# Shaping a nanobody against a transposase domain

A methionine on one of the target's helices sits at the centre of this binding site, among alanines, leucines and charged residues. The target is a bacterial transposase DDE domain-containing protein, possibly just one domain of it, and the binder is a nanobody.

Target sequence: MKKTRFVSSDPELQLRGRLVRSLGALRKMLPGSFVERRRRCGRPNCRCADGQHLHSQYQLSVLAEGKLKTYNVPAAQAELVRHRVGLHRRFEKAAAMISALNLRRWLRQSKPREQ

Starting nanobody: QVKLQQSGGGLVQPGGSLRLSCAASESIFGLYLMGWYRQAPGNQRELVATIFSNGRTVYADSVKGRFTISRDNAKNTVYLQMNNLEPGDTAVYYCNLFIVRRGNRPADYWGQGTQVTVSS

Computed backbone of the complex, before any changes:
Amino acid sequence: MKKTRFVSSDPELQLRGRLVRSLGALRKMLPGSFVERRRRCGRPNCRCADGQHLHSQYQLSVLAEGKLKTYNVPAAQAELVRHRVGLHRRFEKAAAMISALNLRRWLRQSKPREQ
Amino acid sequence: QVKLQQSGGGLVQPGGSLRLSCAASESIFGLYLMGWYRQAPGNQRELVATIFSNGRTVYADSVKGRFTISRDNAKNTVYLQMNNLEPGDTAVYYCNLFIVRRGNRPADYWGQGTQVTVSS
């Protein structure tokens, strides 16, 4: 019989393993929501005063301990922060699938009473 | 409520081929797995092949190289092409959709099952 490394013969566990391994790439995630808003700056002689040349304002909003905090994001960091918030969305999806797979397997094996 | 309608299956000689189809009653979006399990008498239901929402596929070792899962998103349908069938492939094949809905709520849908019999 051929010697086999730790390759799971259970394809559900193989899929779970791929999801778990993907989490390392997400380690720099940021919480919250990233929003770009286009606004006038309020100066009468600025190009944005006509409504057609608006400034971009970037915000990161974080809910922590029941309180919403909103941070201004410098334009130079906007793309990075957007990306890192996106990593958190990917993490939430991966975690949800991992936990759902584990629940599915536990229910199949243990058949606990519902309620 | 998603309904899964299976088609295909039947009796085939060893070395033969079959194609199974599974159509979902609605378009499927989000994070999901869609694919095939099988259950022979006296055995637990086992995963045969599945396709992830991003297109990645996973196969049981016993079917790699012989079975191919594919997806047609326009028809909300997955297909299992089964080649070089062996008597050990004899089972009831169930289509499965496992999806995480909005709010991280999992849902698990099963097709009605179709018999595949590989016998001389």

All structures and binding outcomes here are computed rather than measured. Nanobody numbering runs sequentially along the chain. Every swap is in the binder, and each mutant is built from and compared with the template, the best design so far.

## Leu31Met/Asp108Leu

Is predicted binding lost with Leu31Met/Asp108Leu?

Result: Yes, it declines, and the pose is uncertain. In the template, CDR1's Leu31 rests on target Lys93 and Met97, while CDR3's Asp108 forms a salt bridge with target Arg104. Leucine cannot supply that charge, a plausible cost, though Met31 may contribute.

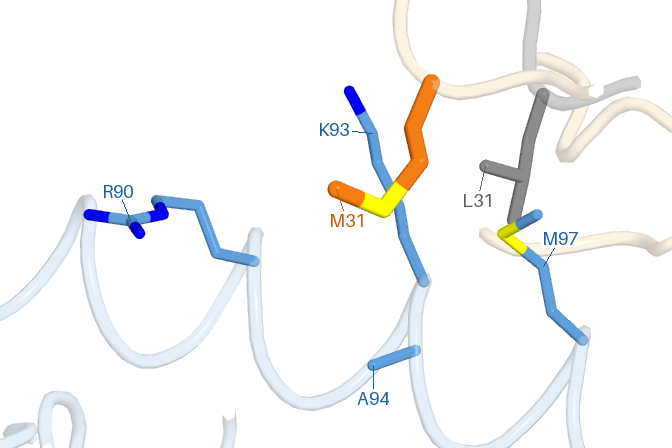
Leu31Met near target Lys93, Ala94 and Met97, with the old side chain gray, the new orange and the target's residues blue. Only one of the repeated predictions is pictured each time, with dashes for its possible hydrogen bonds; the description keeps to bonds found in a majority of the models.

## Phe98Ser

What happens to predicted binding with Phe98Ser?

Result: It gets weaker, with no reliable pose. Phe98 in CDR3 covers target Met97, Ala100, Leu101 and Arg104. A small, polar serine probably leaves this largely nonpolar patch unfilled.

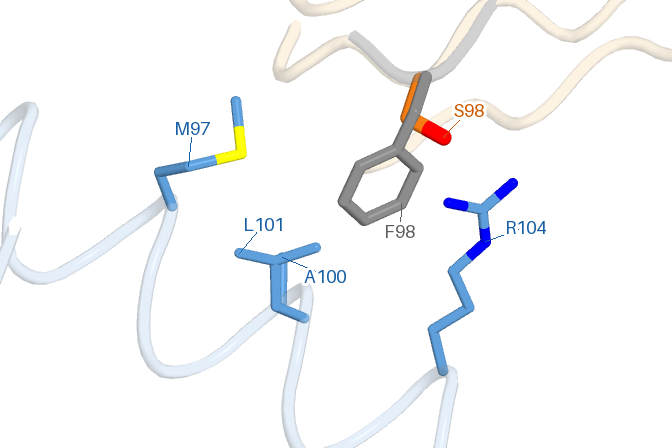
Phe98Ser laid onto the earlier pose, with target Met97, Ala100, Leu101 and Arg104.

## Leu31Tyr/Val58Thr

Would you expect Leu31Tyr/Val58Thr to destabilise the complex?

Result: No, predicted stability stays about the same. Tyr31 keeps target Lys93 and Met97 and adds Ala94. In CDR2, Thr58 trades valine's packing against target Pro11 and Leu15 for a hydrogen bond to Arg18. Gains and losses may cancel, and the template stays.

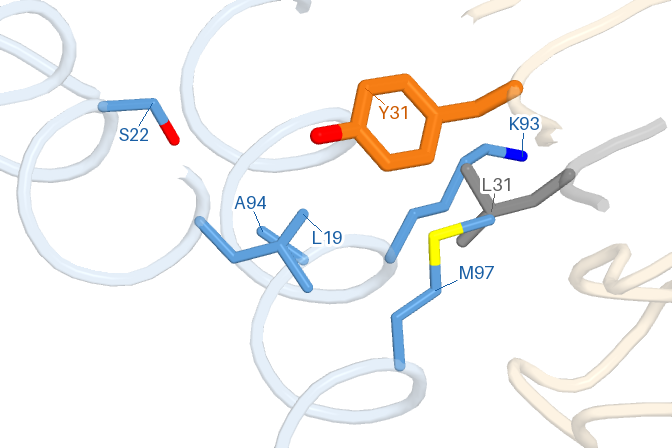
Leu31Tyr with target Lys93, Ala94 and Met97.

## Tyr32Thr/Phe52Val

What's the verdict on Tyr32Thr/Phe52Val?

Result: Neutral. Predicted binding is roughly unchanged, so the template stays. Either residue at CDR1 position 32 only grazes target Met97. CDR2's Phe52 lies against target Leu15, Leu19 and Met97, whereas valine just brushes Leu15. The contacts do not explain why this costs so little.

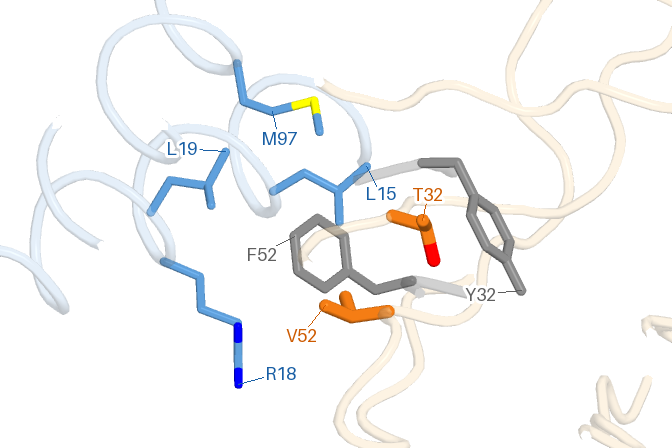
Phe52Val and Tyr32Thr with target Leu15, Arg18, Leu19 and Met97.

## Val100Ser/Pro106Val

Does modelled binding suffer with Val100Ser/Pro106Val?

Result: No, it improves, and this becomes the template. In CDR3, Val100 contacts target Ala96 and Met97, while serine meets Lys93 and Met97. Pro106 reaches only target Ala100, but valine spans Ala96, Met97 and Ala100. Framework Leu47 also gains target Leu15. Broader nonpolar coverage may help, though neither swap is tested alone.

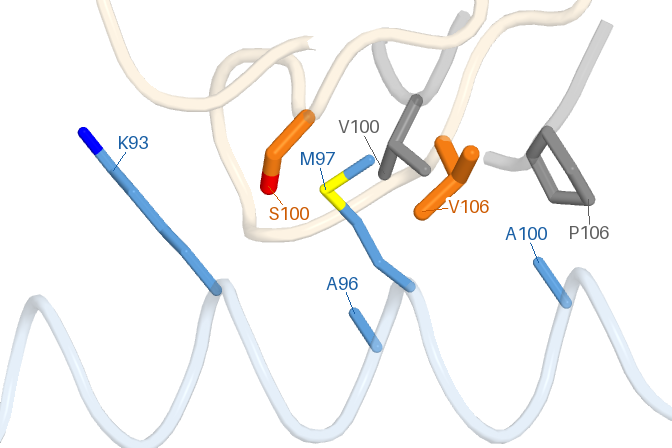
Val100Ser and Pro106Val with target Lys93, Ala96, Met97 and Ala100.

## Thr50Trp/Ser100Glu

How does predicted binding respond to Thr50Trp/Ser100Glu?

Result: It gets much weaker, and the pose is unresolved. CDR2's Thr50 sits against target Leu15, where tryptophan may be too bulky. Glutamate could pair with target Lys93, one of Ser100's partners, but would also bring charge beside nonpolar Met97.

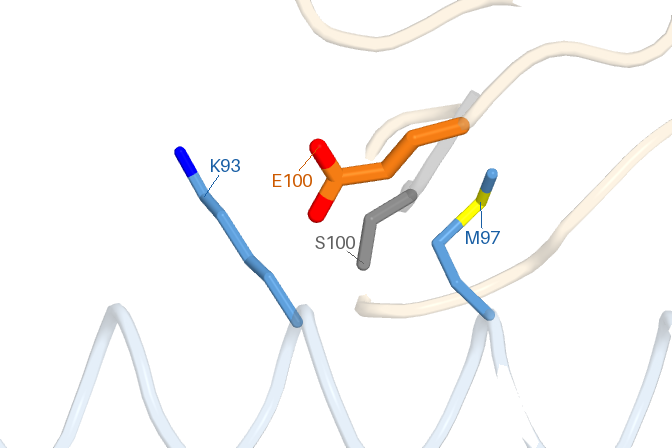
Ser100Glu with target Lys93 and Met97.

## Phe98Val/Asp108Pro

Would you expect Phe98Val/Asp108Pro to destabilise the complex?

Result: Yes, severely in the prediction, which finds no dependable pose. Valine has less reach than Phe98 across target Met97, Ala100 and Leu101. Proline removes the salt bridge to target Arg104 and constrains the backbone. Either could be responsible.

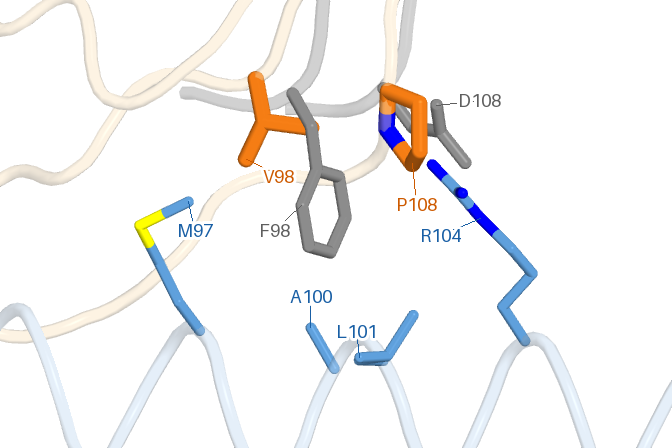
Phe98Val and Asp108Pro laid onto the earlier pose, with target Met97, Ala100, Leu101 and Arg104.

## Phe98Trp/Ser100Arg

What's the verdict on Phe98Trp/Ser100Arg?

Result: Unfavourable, with far weaker predicted binding and an uncertain pose. Tryptophan may overfill Phe98's place by target Met97 and Leu101. Arginine puts a long, positive side chain where serine meets target Lys93, inviting repulsion.

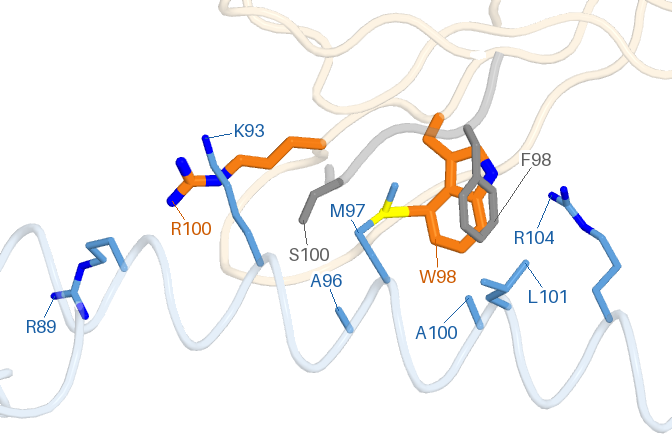
Phe98Trp and Ser100Arg with target Lys93, Met97, Ala100, Leu101 and Arg104.

## Ser100Gln/Asn104Gln

Is predicted binding lost with Ser100Gln/Asn104Gln?

Result: Yes, it declines sharply, and no trustworthy pose emerges. Both CDR3 swaps lengthen a polar side chain. Asn104 only skims target Glu92 and Ala96, while Ser100 lies against Lys93 and Met97, so crowding at position 100 is a tentative explanation.

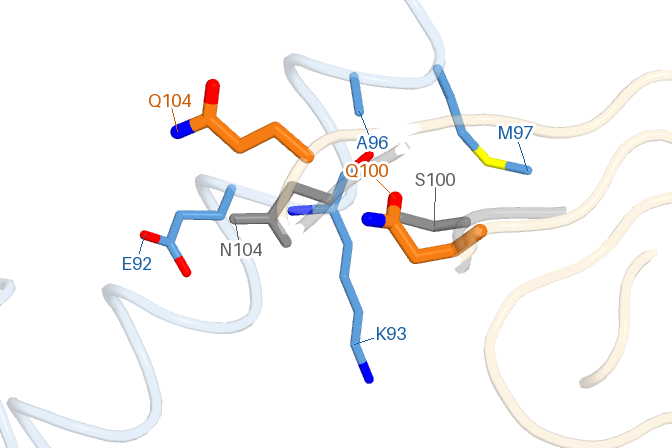
Ser100Gln and Asn104Gln with target Glu92, Lys93, Ala96 and Met97.

## Phe98Lys/Val106Ile

What happens to predicted binding with Phe98Lys/Val106Ile?

Result: It gets much weaker, with the pose in doubt. Lysine brings positive charge to Phe98's nonpolar patch, close to target Arg104. That seems harsher than enlarging Val106 over target Ala96, Met97 and Ala100, but the effects cannot be separated.

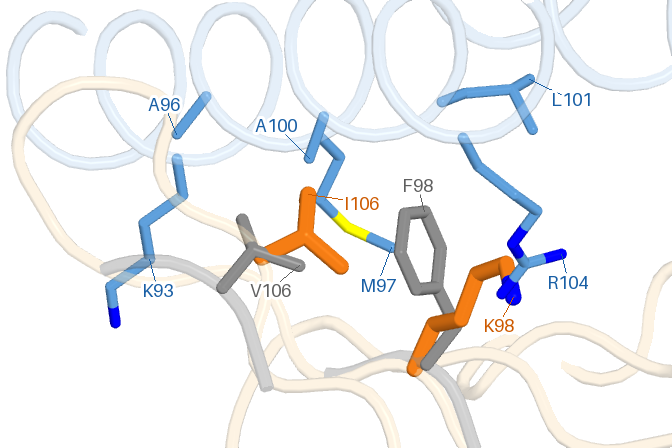
Phe98Lys and Val106Ile laid onto the earlier pose, with target Ala96, Met97, Ala100, Leu101 and Arg104.

## Tyr32Arg

Would you expect Tyr32Arg to destabilise the complex?

Result: Yes, a large loss is predicted, without a settled pose. Tyr32 has only glancing contact with target Met97, and threonine is tolerated in an earlier pair, so lost packing explains little. Added positive charge near this arginine- and lysine-rich target may be the problem.

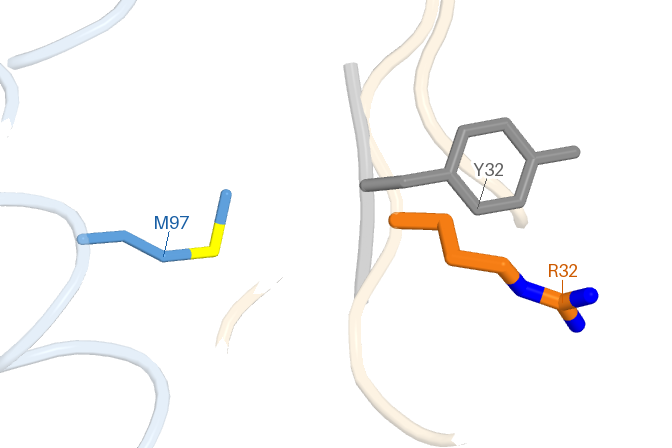
Tyr32Arg with target Met97.

## Ser100Gly/Arg102Gly

What's the verdict on Ser100Gly/Arg102Gly?

Result: Favourable. Predicted binding improves, and both swaps enter the template. Gly100 touches target Lys93 and Met97 more lightly than serine. CDR3's Arg102 has no consistent partner, and its replacement just grazes target Lys93. Contacts do not explain the gain, but less positive charge or a more flexible loop might.

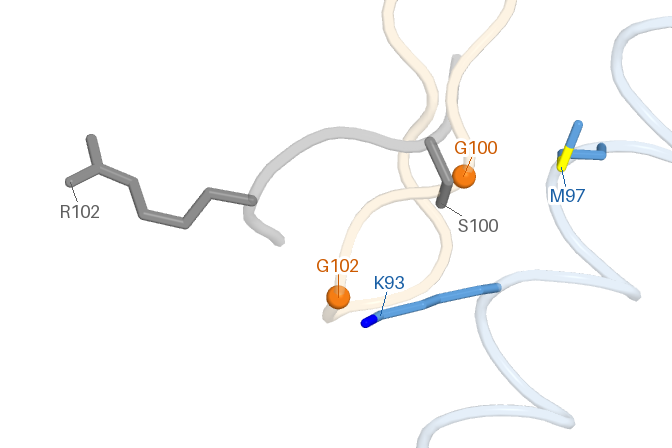
Ser100Gly and Arg102Gly with target Lys93 and Met97.

## Phe98Leu

Does modelled binding suffer with Phe98Leu?

Result: No, it improves, and Leu98 joins the template. Phe98 by now contacts only target Met97 and Ala100. Leucine holds both and adds Leu101, while framework Tyr37 gains packing against target Arg104. This lone swap suggests that leucine's flexible, branched shape fits better than a flat ring.

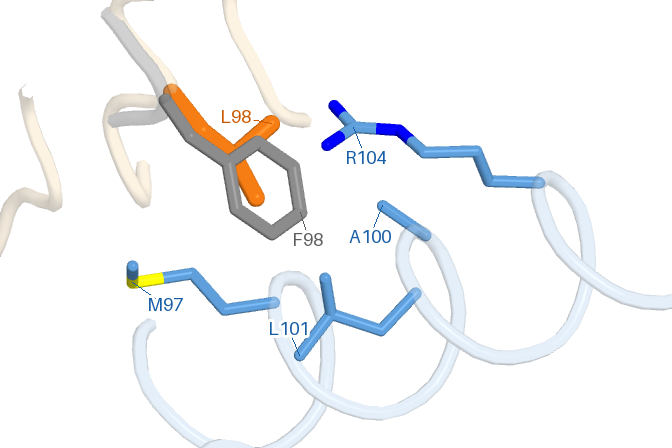
Phe98Leu with target Met97, Ala100, Leu101 and Arg104.

## Leu31Val/Gly100Phe

How does predicted binding respond to Leu31Val/Gly100Phe?

Result: It gets much weaker. Shortening Leu31 removes its hold on target Lys93, Ala94 and Met97. Phe100 reaches target Glu92, Lys93 and Ala96 but loses glycine's light touch on Met97, and binder Ala60 picks up target Pro11. The new contacts apparently cannot replace those around Met97.

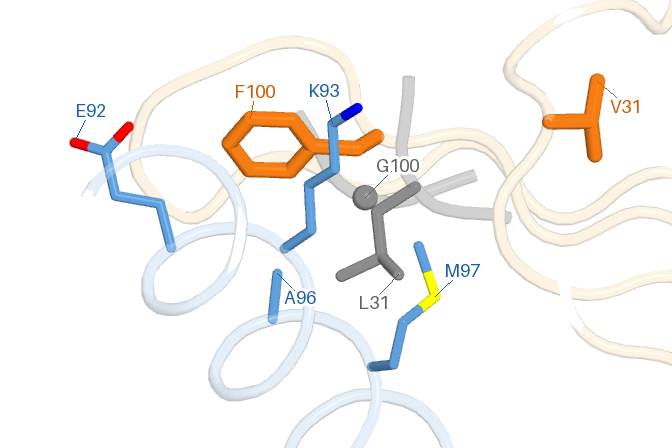
Leu31Val and Gly100Phe, with the old binder laid onto the new pose, beside target Glu92, Lys93, Ala96 and Met97.

## Gly100Val/Arg101Leu

Would you expect Gly100Val/Arg101Leu to destabilise the complex?

Result: Yes, it is predicted to be less stable. Val100 presses more closely on target Lys93 and Met97, but the leucine loses CDR3 Arg101's faint contacts with target Glu92, Lys93 and Ala96.

The binder seems to shift. Its Leu33 gains target Leu101, and its Val58 gains target Arg18. Meanwhile, its Tyr37 stops packing on target Arg104, its Val106 leaves target Met97, and its Gln44 loses a hydrogen bond to the backbone of target Arg108.

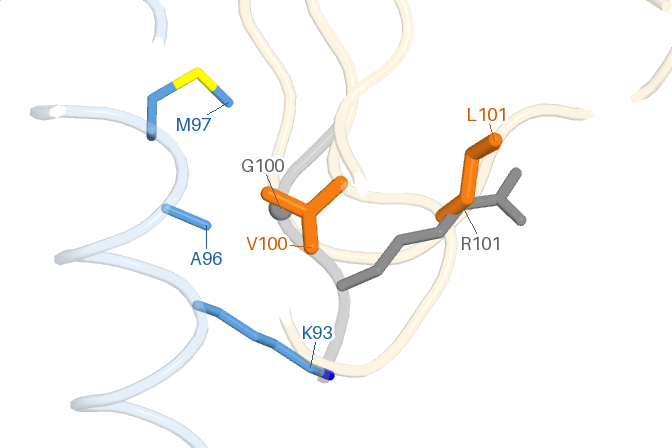
Gly100Val and Arg101Leu with target Lys93, Ala96 and Met97.

## Thr50Tyr/Leu98Trp

What's the verdict on Thr50Tyr/Leu98Trp?

Result: Unfavourable, with far weaker predicted binding. Tyr50 contacts target Leu15 just as threonine does. Trp98 keeps target Met97 and Leu101 but trades Ala100 for Arg104. Both swaps add bulk without extending coverage, which may strain the fit.

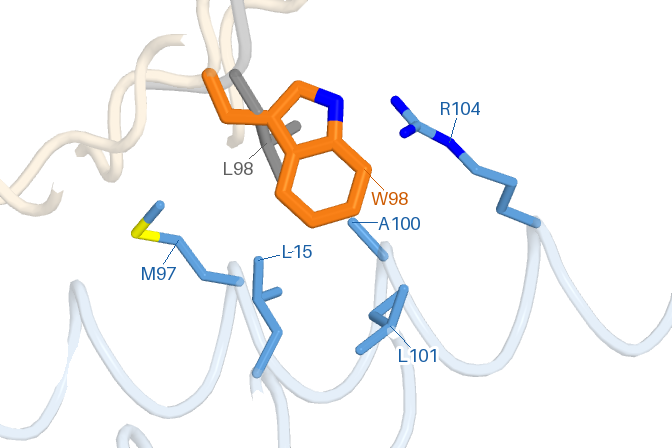
Leu98Trp with target Met97, Ala100, Leu101 and Arg104.

## Val58Asn/Arg101Tyr

Is predicted binding lost with Val58Asn/Arg101Tyr?

Result: Yes, it declines steeply. Val58 covers target Pro11, Gln14 and Leu15, while polar asparagine keeps only Leu15. Tyr101 retains just a faint touch on target Lys93. Binder Tyr37, Gln44 and Val106 also lose contacts with target Glu12, Arg108 and Met97, respectively. Both mutants replacing Arg101 lose those last two, hinting that it helps position the binder.

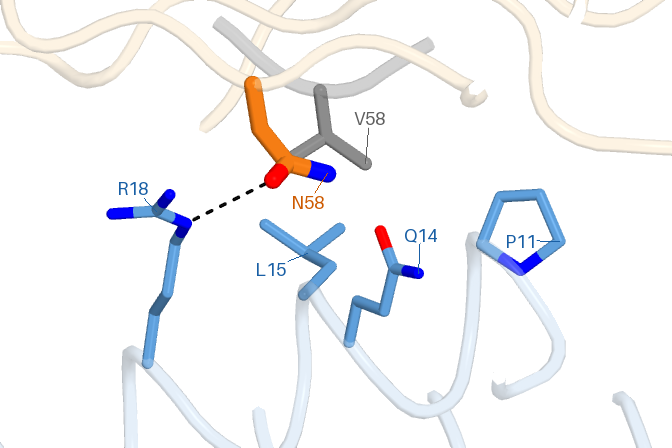
Val58Asn with target Pro11, Gln14, Leu15 and Arg18.

## The best design and what the target favours

The best design is the Phe98Leu mutant, carrying Phe98Leu/Val100Gly/Arg102Gly/Pro106Val relative to the start. Its predicted binding is far better than the starting design's, and its modelled interface is moderately confident.

Final nanobody: QVKLQQSGGGLVQPGGSLRLSCAASESIFGLYLMGWYRQAPGNQRELVATIFSNGRTVYADSVKGRFTISRDNAKNTVYLQMNNLEPGDTAVYYCNLLIGRGGNRVADYWGQGTQVTVSS

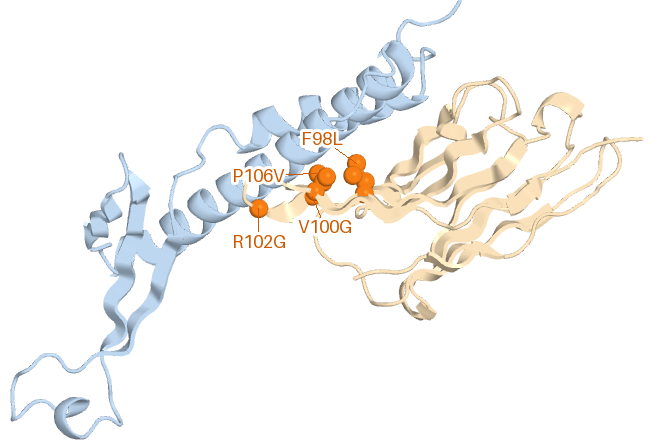
The final complex, with the target pale blue, the binder pale orange and side chains that differ from the start as orange spheres.

The predictions favour medium-sized nonpolar side chains around target Met97. Binder Leu98, the only gain isolated by a single swap, covers it along with target Ala100 and Leu101, supported by binder Leu31, Leu33 and Val106. Binder Leu33, Leu47, Thr50, Phe52 and Val58 surround a second patch at target Leu15, though the Phe52 ring appears dispensable.

Target Arg104 takes polar partners: a salt bridge from binder Asp108 and hydrogen bonds from binder Tyr37 and Asn96. Both mutants replacing Asp108 fare worse, although each carries a second swap.

In the binder, the predictions also favour a small residue at 100, glycine at 102 and keeping Arg101, all on evidence from paired swaps. They argue against serine at 98 and arginine at 32 and, less directly, against large rings at 50, valine, lysine or tryptophan at 98, and long or bulky side chains at 100.